Mutating a nanobody against dynein light chain roadblock-type 1

The target was dynein light chain roadblock-type 1 from Rattus norvegicus: AEVEETLKRLQSQKGVQGIIVVNTEGIPIKSTMDNPTTTQYANLMHNFILKARSTVREIDPQNDLTFLRIRSKKNEIMVAPDKDYFLIVIQNPTE

The starting nanobody, numbered sequentially rather than by an antibody scheme, was: QVQLVESGGGLVQAGGSLRLSCAASGRTFGILRFAWFRRAPGKEREFVAAIDLLIERTYYTDSVKGRFTISRDHAKNTVSLQMNSLRPEDTAVYYCAAKYLDLRTLGMKYSWGQGTRVTVSA

Predicted structure:
């Protein structure tokens, strides 16, 4: 319903390969990708963003991670934390 | 950019009802959440209600639970706040806000409306 329309709207943007919504415990809630791919990204990115957050805080305790981007040869992975979930967007590399 | 315009404010007697609307325009495809905040005279802006479009969850501050309802109209890119059983302490300027994803600038952005005044008389 409404969630599917929002995911479809985001997915339709040029260059978007996939969108995954993961709860704060690392469990996928919604995805535009198949189950194996969703599970792989959710597990890996959840662990990665937790480490990134702690790294930012260790360097400066007055700071907080707001956004993480990983650019690689074949794609770019964006992870944006929210109070109730993590949004993961997989997209073509931006040049 | 996302632009937000509120409407529906006015003067109402205690116990009455008002419905606020917030119309979004511009690059609205990335909107993930709508929220209402309010600022009473002499006080700081406070959270009132929000609706998250990704997980279909609504949130309310304690003082408005059971009296206010936030809802969204998909077709019109609008969000509404139905305010029932209004009290004088609900008097404030009400602001609509949107959190949205901007894939070009690689981040989450926030937009705010200019506000609509609600006055609740005893």
């Amino acid at each position: 319903a409404e969630v599917e329309e929002t995911l479809k709207r985001l997915q339709s943007q040029k260059g978007v390969q996939g969108i995954i919504v993961v709860n704060t415990e690392g469990i996928p809630i919604k995805s535009t990708m198949d189950n194996p791919t969703t599970t792989q990204y959710a597990n890996l990115m959840h662990n990665f963003i937790l480490k990134a957050r702690s790294t930012v805080r260790e360097i400066d305790p007055q700071n907080d991670l707001t956004f993480l981007r990983i650019r690689s040869k074949k794609n770019e992975i964006m992870v944006a934390p929210d109070k109730d979930y993590f949004l993961i967007v997989i997209q073509n590399p931006t040049e | 950019q996302v632009q937000l315009v509120e409407s529906g404010g006015g003067l109402v007697q205690a116990g009455g009802s008002l419905r606020l609307s917030c119309a979004a325009s511009g690059r609205t495809f990335g909107i993930l959440r709508f929220a209402w905040f309010r600022r009473a005279p002499g006080k700081e802006r406070e959270f009132v209600a929000a609706i998250d479009l990704l997980i279909e969850r609504t949130y309310y501050t304690d003082s408005v639970k059971g009296r206010f309802t936030i809802s969204r109209d998909h077709a019109k890119n609008t969000v509404s706040l139905q305010m029932n059983s209004l009290r004088p302490e609900d008097t404030a300027v009400y602001y609509c806000a949107a959190k949205y994803l901007d894939l070009r600038t690689l981040g989450m952005k926030y937009s705010w409306g200019q506000g609509t005044r609600v006055t609740v008389s005893a």

All structures and binding outcomes here were predicted by computer, not measured.

Candidate 1 carried T28E, F29D, I31Q and L103N, and it was about level with the starting parent by the score. The nanobody's N103 added hydrogen bonds to target Q91 and the K14 backbone, while position 31 lost its backbone hydrogen bond to target R9. Gains and losses may have cancelled, and the parent was kept.

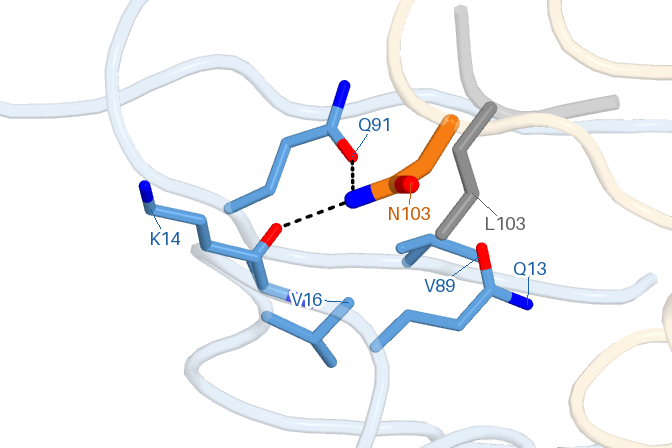
L103N is shown with the old side chain in gray, the new one in orange, and target residues including Q13, K14 and Q91 in blue. These views use one predicted model apiece and draw its polar contacts as dashes; the text goes by what most predictions agree on, which may be fewer bonds.

Candidate 2, R57H in CDR2, also scored about the same as the parent. The arginine had formed a salt bridge with target D84, whereas histidine found no lasting partner. That bridge therefore seemed dispensable here, but the mutation was not adopted.

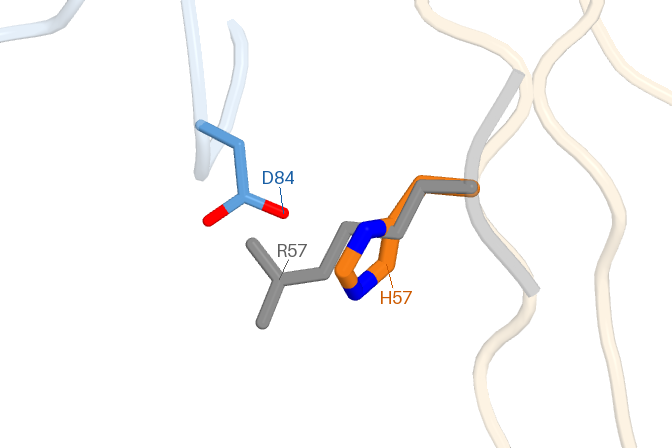
R57H is shown with target D84.

Candidate 3 combined F29A, L32I, E56G and L103T and was superior by the score. E56G removed a negative charge near target E2, plausibly easing repulsion. The nanobody's I32 settled against target L10, which leucine had only grazed, and T103 gained a backbone hydrogen bond to target Q91. A29 still reached target R9 and Q13 without the aromatic ring. No mutation could be credited individually, and all four went into the new parent.

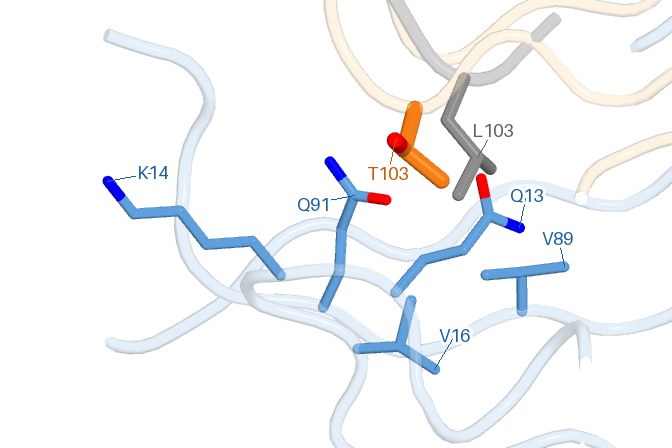
L103T is shown among target Q13, V16, V89 and Q91.

Candidate 4 introduced L106R in CDR3 and left the score essentially unchanged. Arginine formed a salt bridge with target E76 and hydrogen bonds to the target backbone at N92 and E95. However, it gave up leucine's hydrophobic contacts with target M78 and V89 and approached the target's positive R71. This looked like an even trade, and the parent stayed.

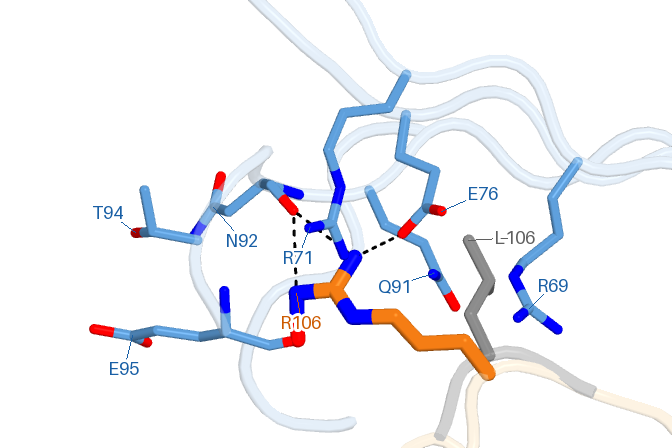
L106R is shown with target R69, R71, E76, N92 and E95.

Candidate 5, with L54F and T103V, was far inferior by the score and was discarded. F54 touched more of the target helix, adding L7 and L10, but the nanobody's I32 lost its contact with that same L10. V103 lacked the backbone hydrogen bond to target Q91. The larger ring may have crowded its neighbours, although either mutation could have been responsible.

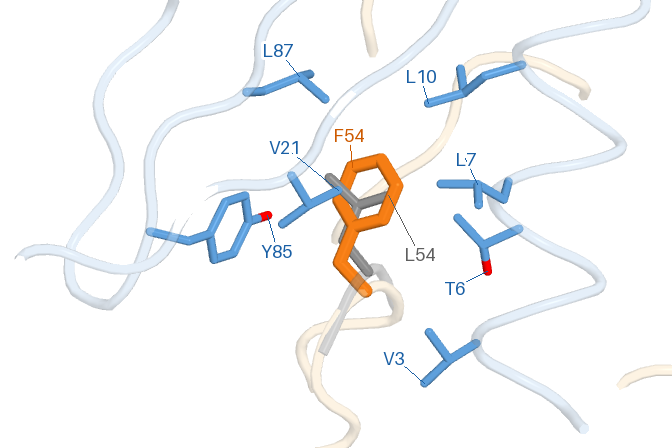
L54F is shown among target T6, L7, L10, V21, Y85 and L87.

Candidate 6 brought together G30L, L54F and I55V, and the score placed it far below the parent. The nanobody shifted on the target. Its L30 now lay against target T6, L10 and L87, while F54 lacked leucine's contacts with T6 and L87, and position 55 moved from target Y85 to D84. Two enlarged side chains may have been competing for one hydrophobic patch. None of these mutations was kept.

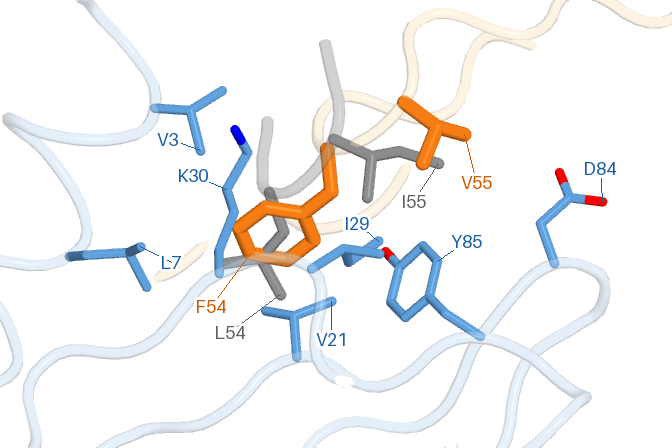
L54F and I55V are shown with target V3, L7, V21, D84 and Y85.

Candidate 7 was K99R alone, which scored on a par with the parent. Arginine preserved the salt bridge to target D82 and added a hydrogen bond to the target's P81 backbone, while the nanobody's M108 lost contact with target A80. Either positive residue appeared to serve, and the parent was retained.

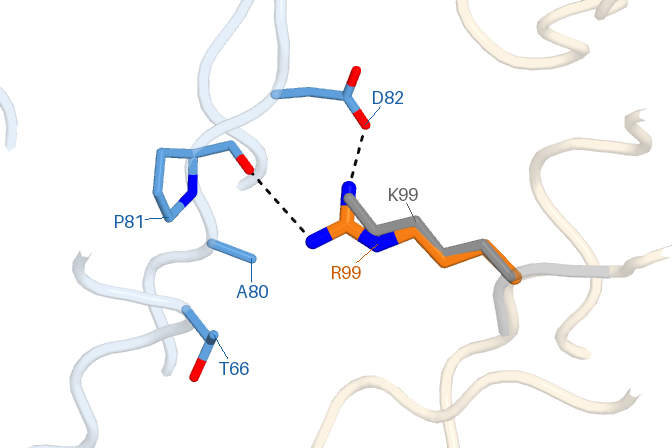
K99R is shown with target T66, A80, P81 and D82.

Candidate 8 joined A29S, K99R and L106R, with no appreciable change in the score. S29 hydrogen-bonded to target Q13, and both arginines made new hydrogen bonds to the target backbone. Position 106 again lost its packing against target M78 and V89. The extra polar contacts brought no net predicted benefit, so the parent stood.

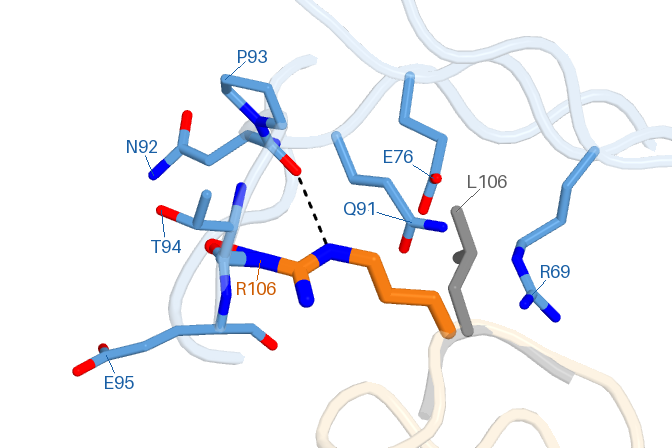
L106R is shown with target E76, Q91, N92, T94 and E95.

Candidate 9 paired R57K with L106R and was slightly superior by the score. K57 maintained the salt bridge to target D84, while R106 paired with target E76 and hydrogen-bonded to the backbone of target N92 and P93. Since L106R alone had been neutral, the small gain seemed to come from K57 or the combination, though the contacts did not show why. This became the parent.

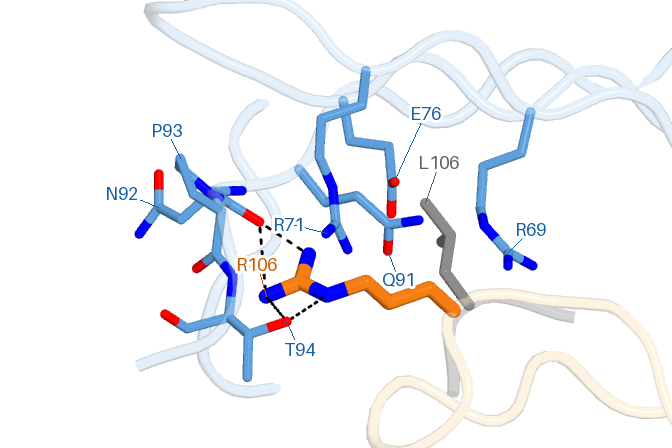
L106R is shown with target R69, E76, N92 and P93.

Candidate 10 contained R33K, K99R and G107E, and by the score it was a little superior. Both K33 and R99 kept their salt bridges to target D82, and R99 also reached the backbone of target P81. E107 rested against target F67, which glycine had scarcely reached. K99R had been neutral on an earlier parent and the others were not tested singly, so the source of the gain remained open. All three were carried forward.

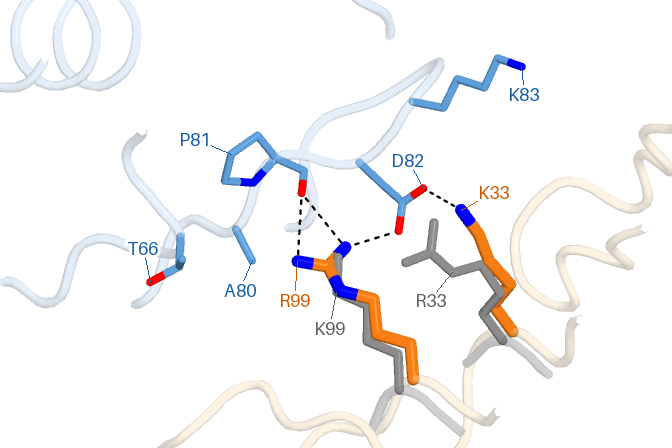
K99R and R33K are shown with target P81, D82 and K83.

Candidate 11, D52A in CDR2, proved slightly superior by the score and became the parent. The aspartate had hydrogen-bonded to target Y85 but also sat near the target's negative D82. Alanine gave up that bond, and the nanobody's L54 gained contacts with target L7 and L10. Relief of repulsion, perhaps helped by this packing, apparently outweighed the lost bond and the loss of backbone hydrogen bonds to target T6 and R9.

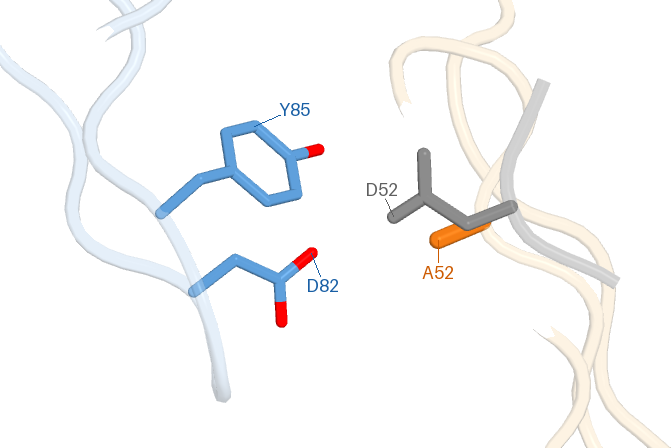
D52A is shown with target D82 and Y85.

Candidate 12 made the single mutation A29S and roughly tied with the parent. Position 29 exchanged its packing against target Q13 for a backbone hydrogen bond to target R9. Either small residue seemed acceptable there, and alanine stayed.

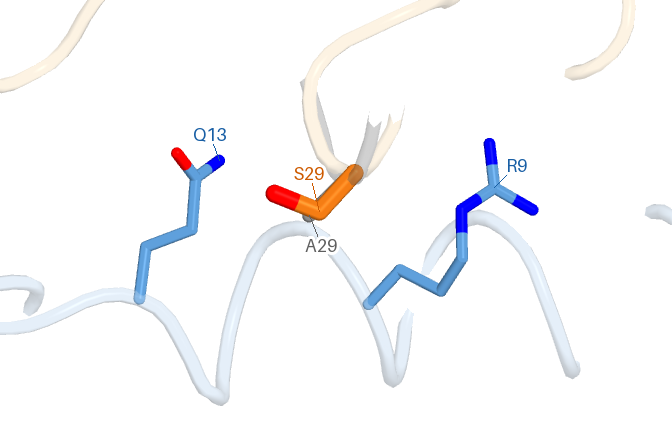
A29S is shown with target R9 and Q13.

Candidate 13 carried T28Y, L53R, R106F and M108Y and was inferior by a large margin on the score. F106 lost the salt bridge to target E76 and the hydrogen bond to target N92. R53 paired with target E2 but came close to the like-charged target R9. Y28 made no stable contact, and Y108 touched the same target residues as methionine had. The altered charges or the added bulk could have done the damage, and the whole set was dropped.

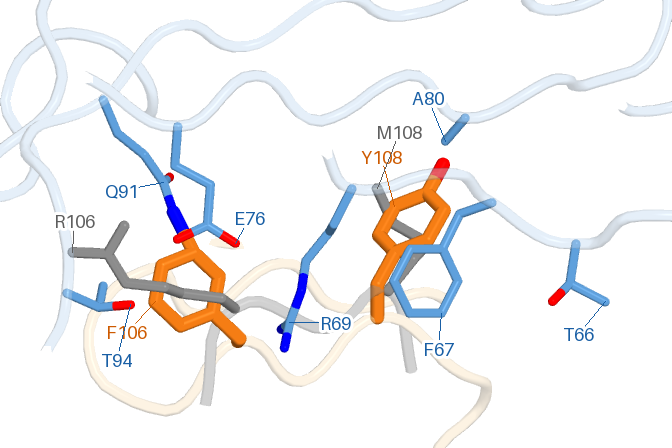
R106F and M108Y are shown with target F67, R69, E76, A80 and Q91.

Candidate 14, L54V, was comparable to the parent by the score. Valine held on to target V21 and Y85 but no longer reached T6, L7, L10 or L87. Meanwhile, the nanobody's T28 and A29 regained backbone hydrogen bonds to target R9, which may have compensated. A smaller aliphatic residue was thus tolerated, though the parent kept leucine.

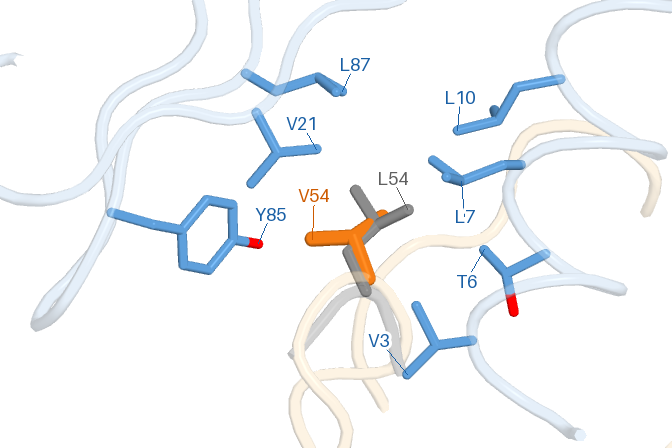
L54V is shown among target T6, L10, V21, Y85 and L87.

Candidate 15 combined A52I and E107L, came out inferior by the score, and was not kept. I52 pressed against target K83 and Y85, while the nanobody's L54 lost its contact with Y85, suggesting crowding. L107 touched target F67 just as glutamate had, but removed a negative charge in the vicinity of target R69. The two effects could not be separated.

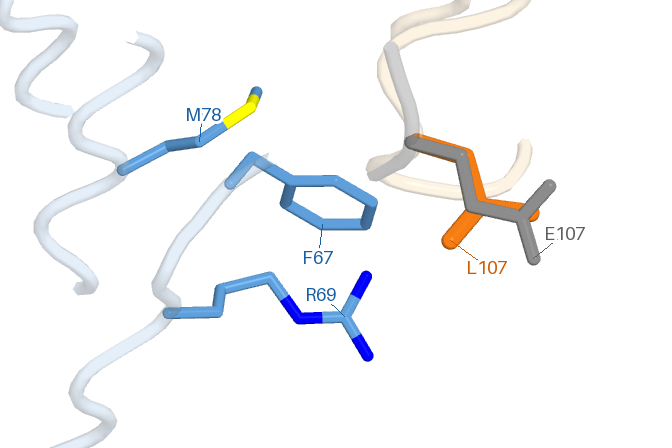
E107L is shown with target F67, R69 and M78.

The best design overall was candidate 11, which had accumulated F29A, L32I, R33K, D52A, E56G, R57K, K99R, L103T, L106R and G107E. It was far superior to the starting nanobody by the score, and its interface was predicted with confidence. Its sequence was: QVQLVESGGGLVQAGGSLRLSCAASGRTAGIIKFAWFRRAPGKEREFVAAIALLIGKTYYTDSVKGRFTISRDHAKNTVSLQMNSLRPEDTAVYYCAARYLDTRTREMKYSWGQGTRVTVSA

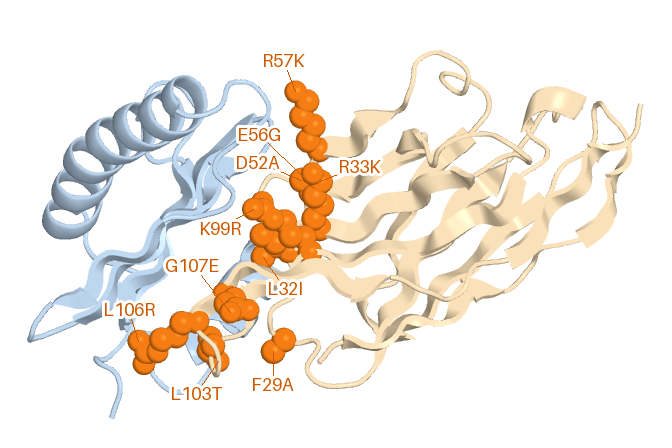
The whole final complex is shown with the target in pale blue, the nanobody in pale orange, and side chains that differ from the start as orange spheres.

Taken together, the predictions favored moderately sized nonpolar side chains over the target's hydrophobic surface. The nanobody's I32, L53, L54 and I55 covered the patch formed by target T6, L7, L10, V21, Y85 and L87. In CDR3, L101 and M108 covered target F67, M78, A80 and V89. Small residues at nanobody positions 29 and 103 were enough beside target Q13.

Around that packing, the predictions favored charges that complemented the target's acidic residues. Lysine or arginine at nanobody positions 33 and 99 met target D82, K57 met target D84, and R106 met target E76, although histidine at 57 and leucine at 106 had each scored about as well as arginine. The best design also had small neutral residues at 52 and 56, in place of acids facing target D82 and E2.

The things to avoid, on these predictions, were negative charge beside those acidic sites and extra bulk in CDR2, especially phenylalanine at 54 and possibly isoleucine at 52, with the caveat that neither was tested alone. Additional hydrogen bonds or contacts were not in themselves a reliable sign of better predicted binding.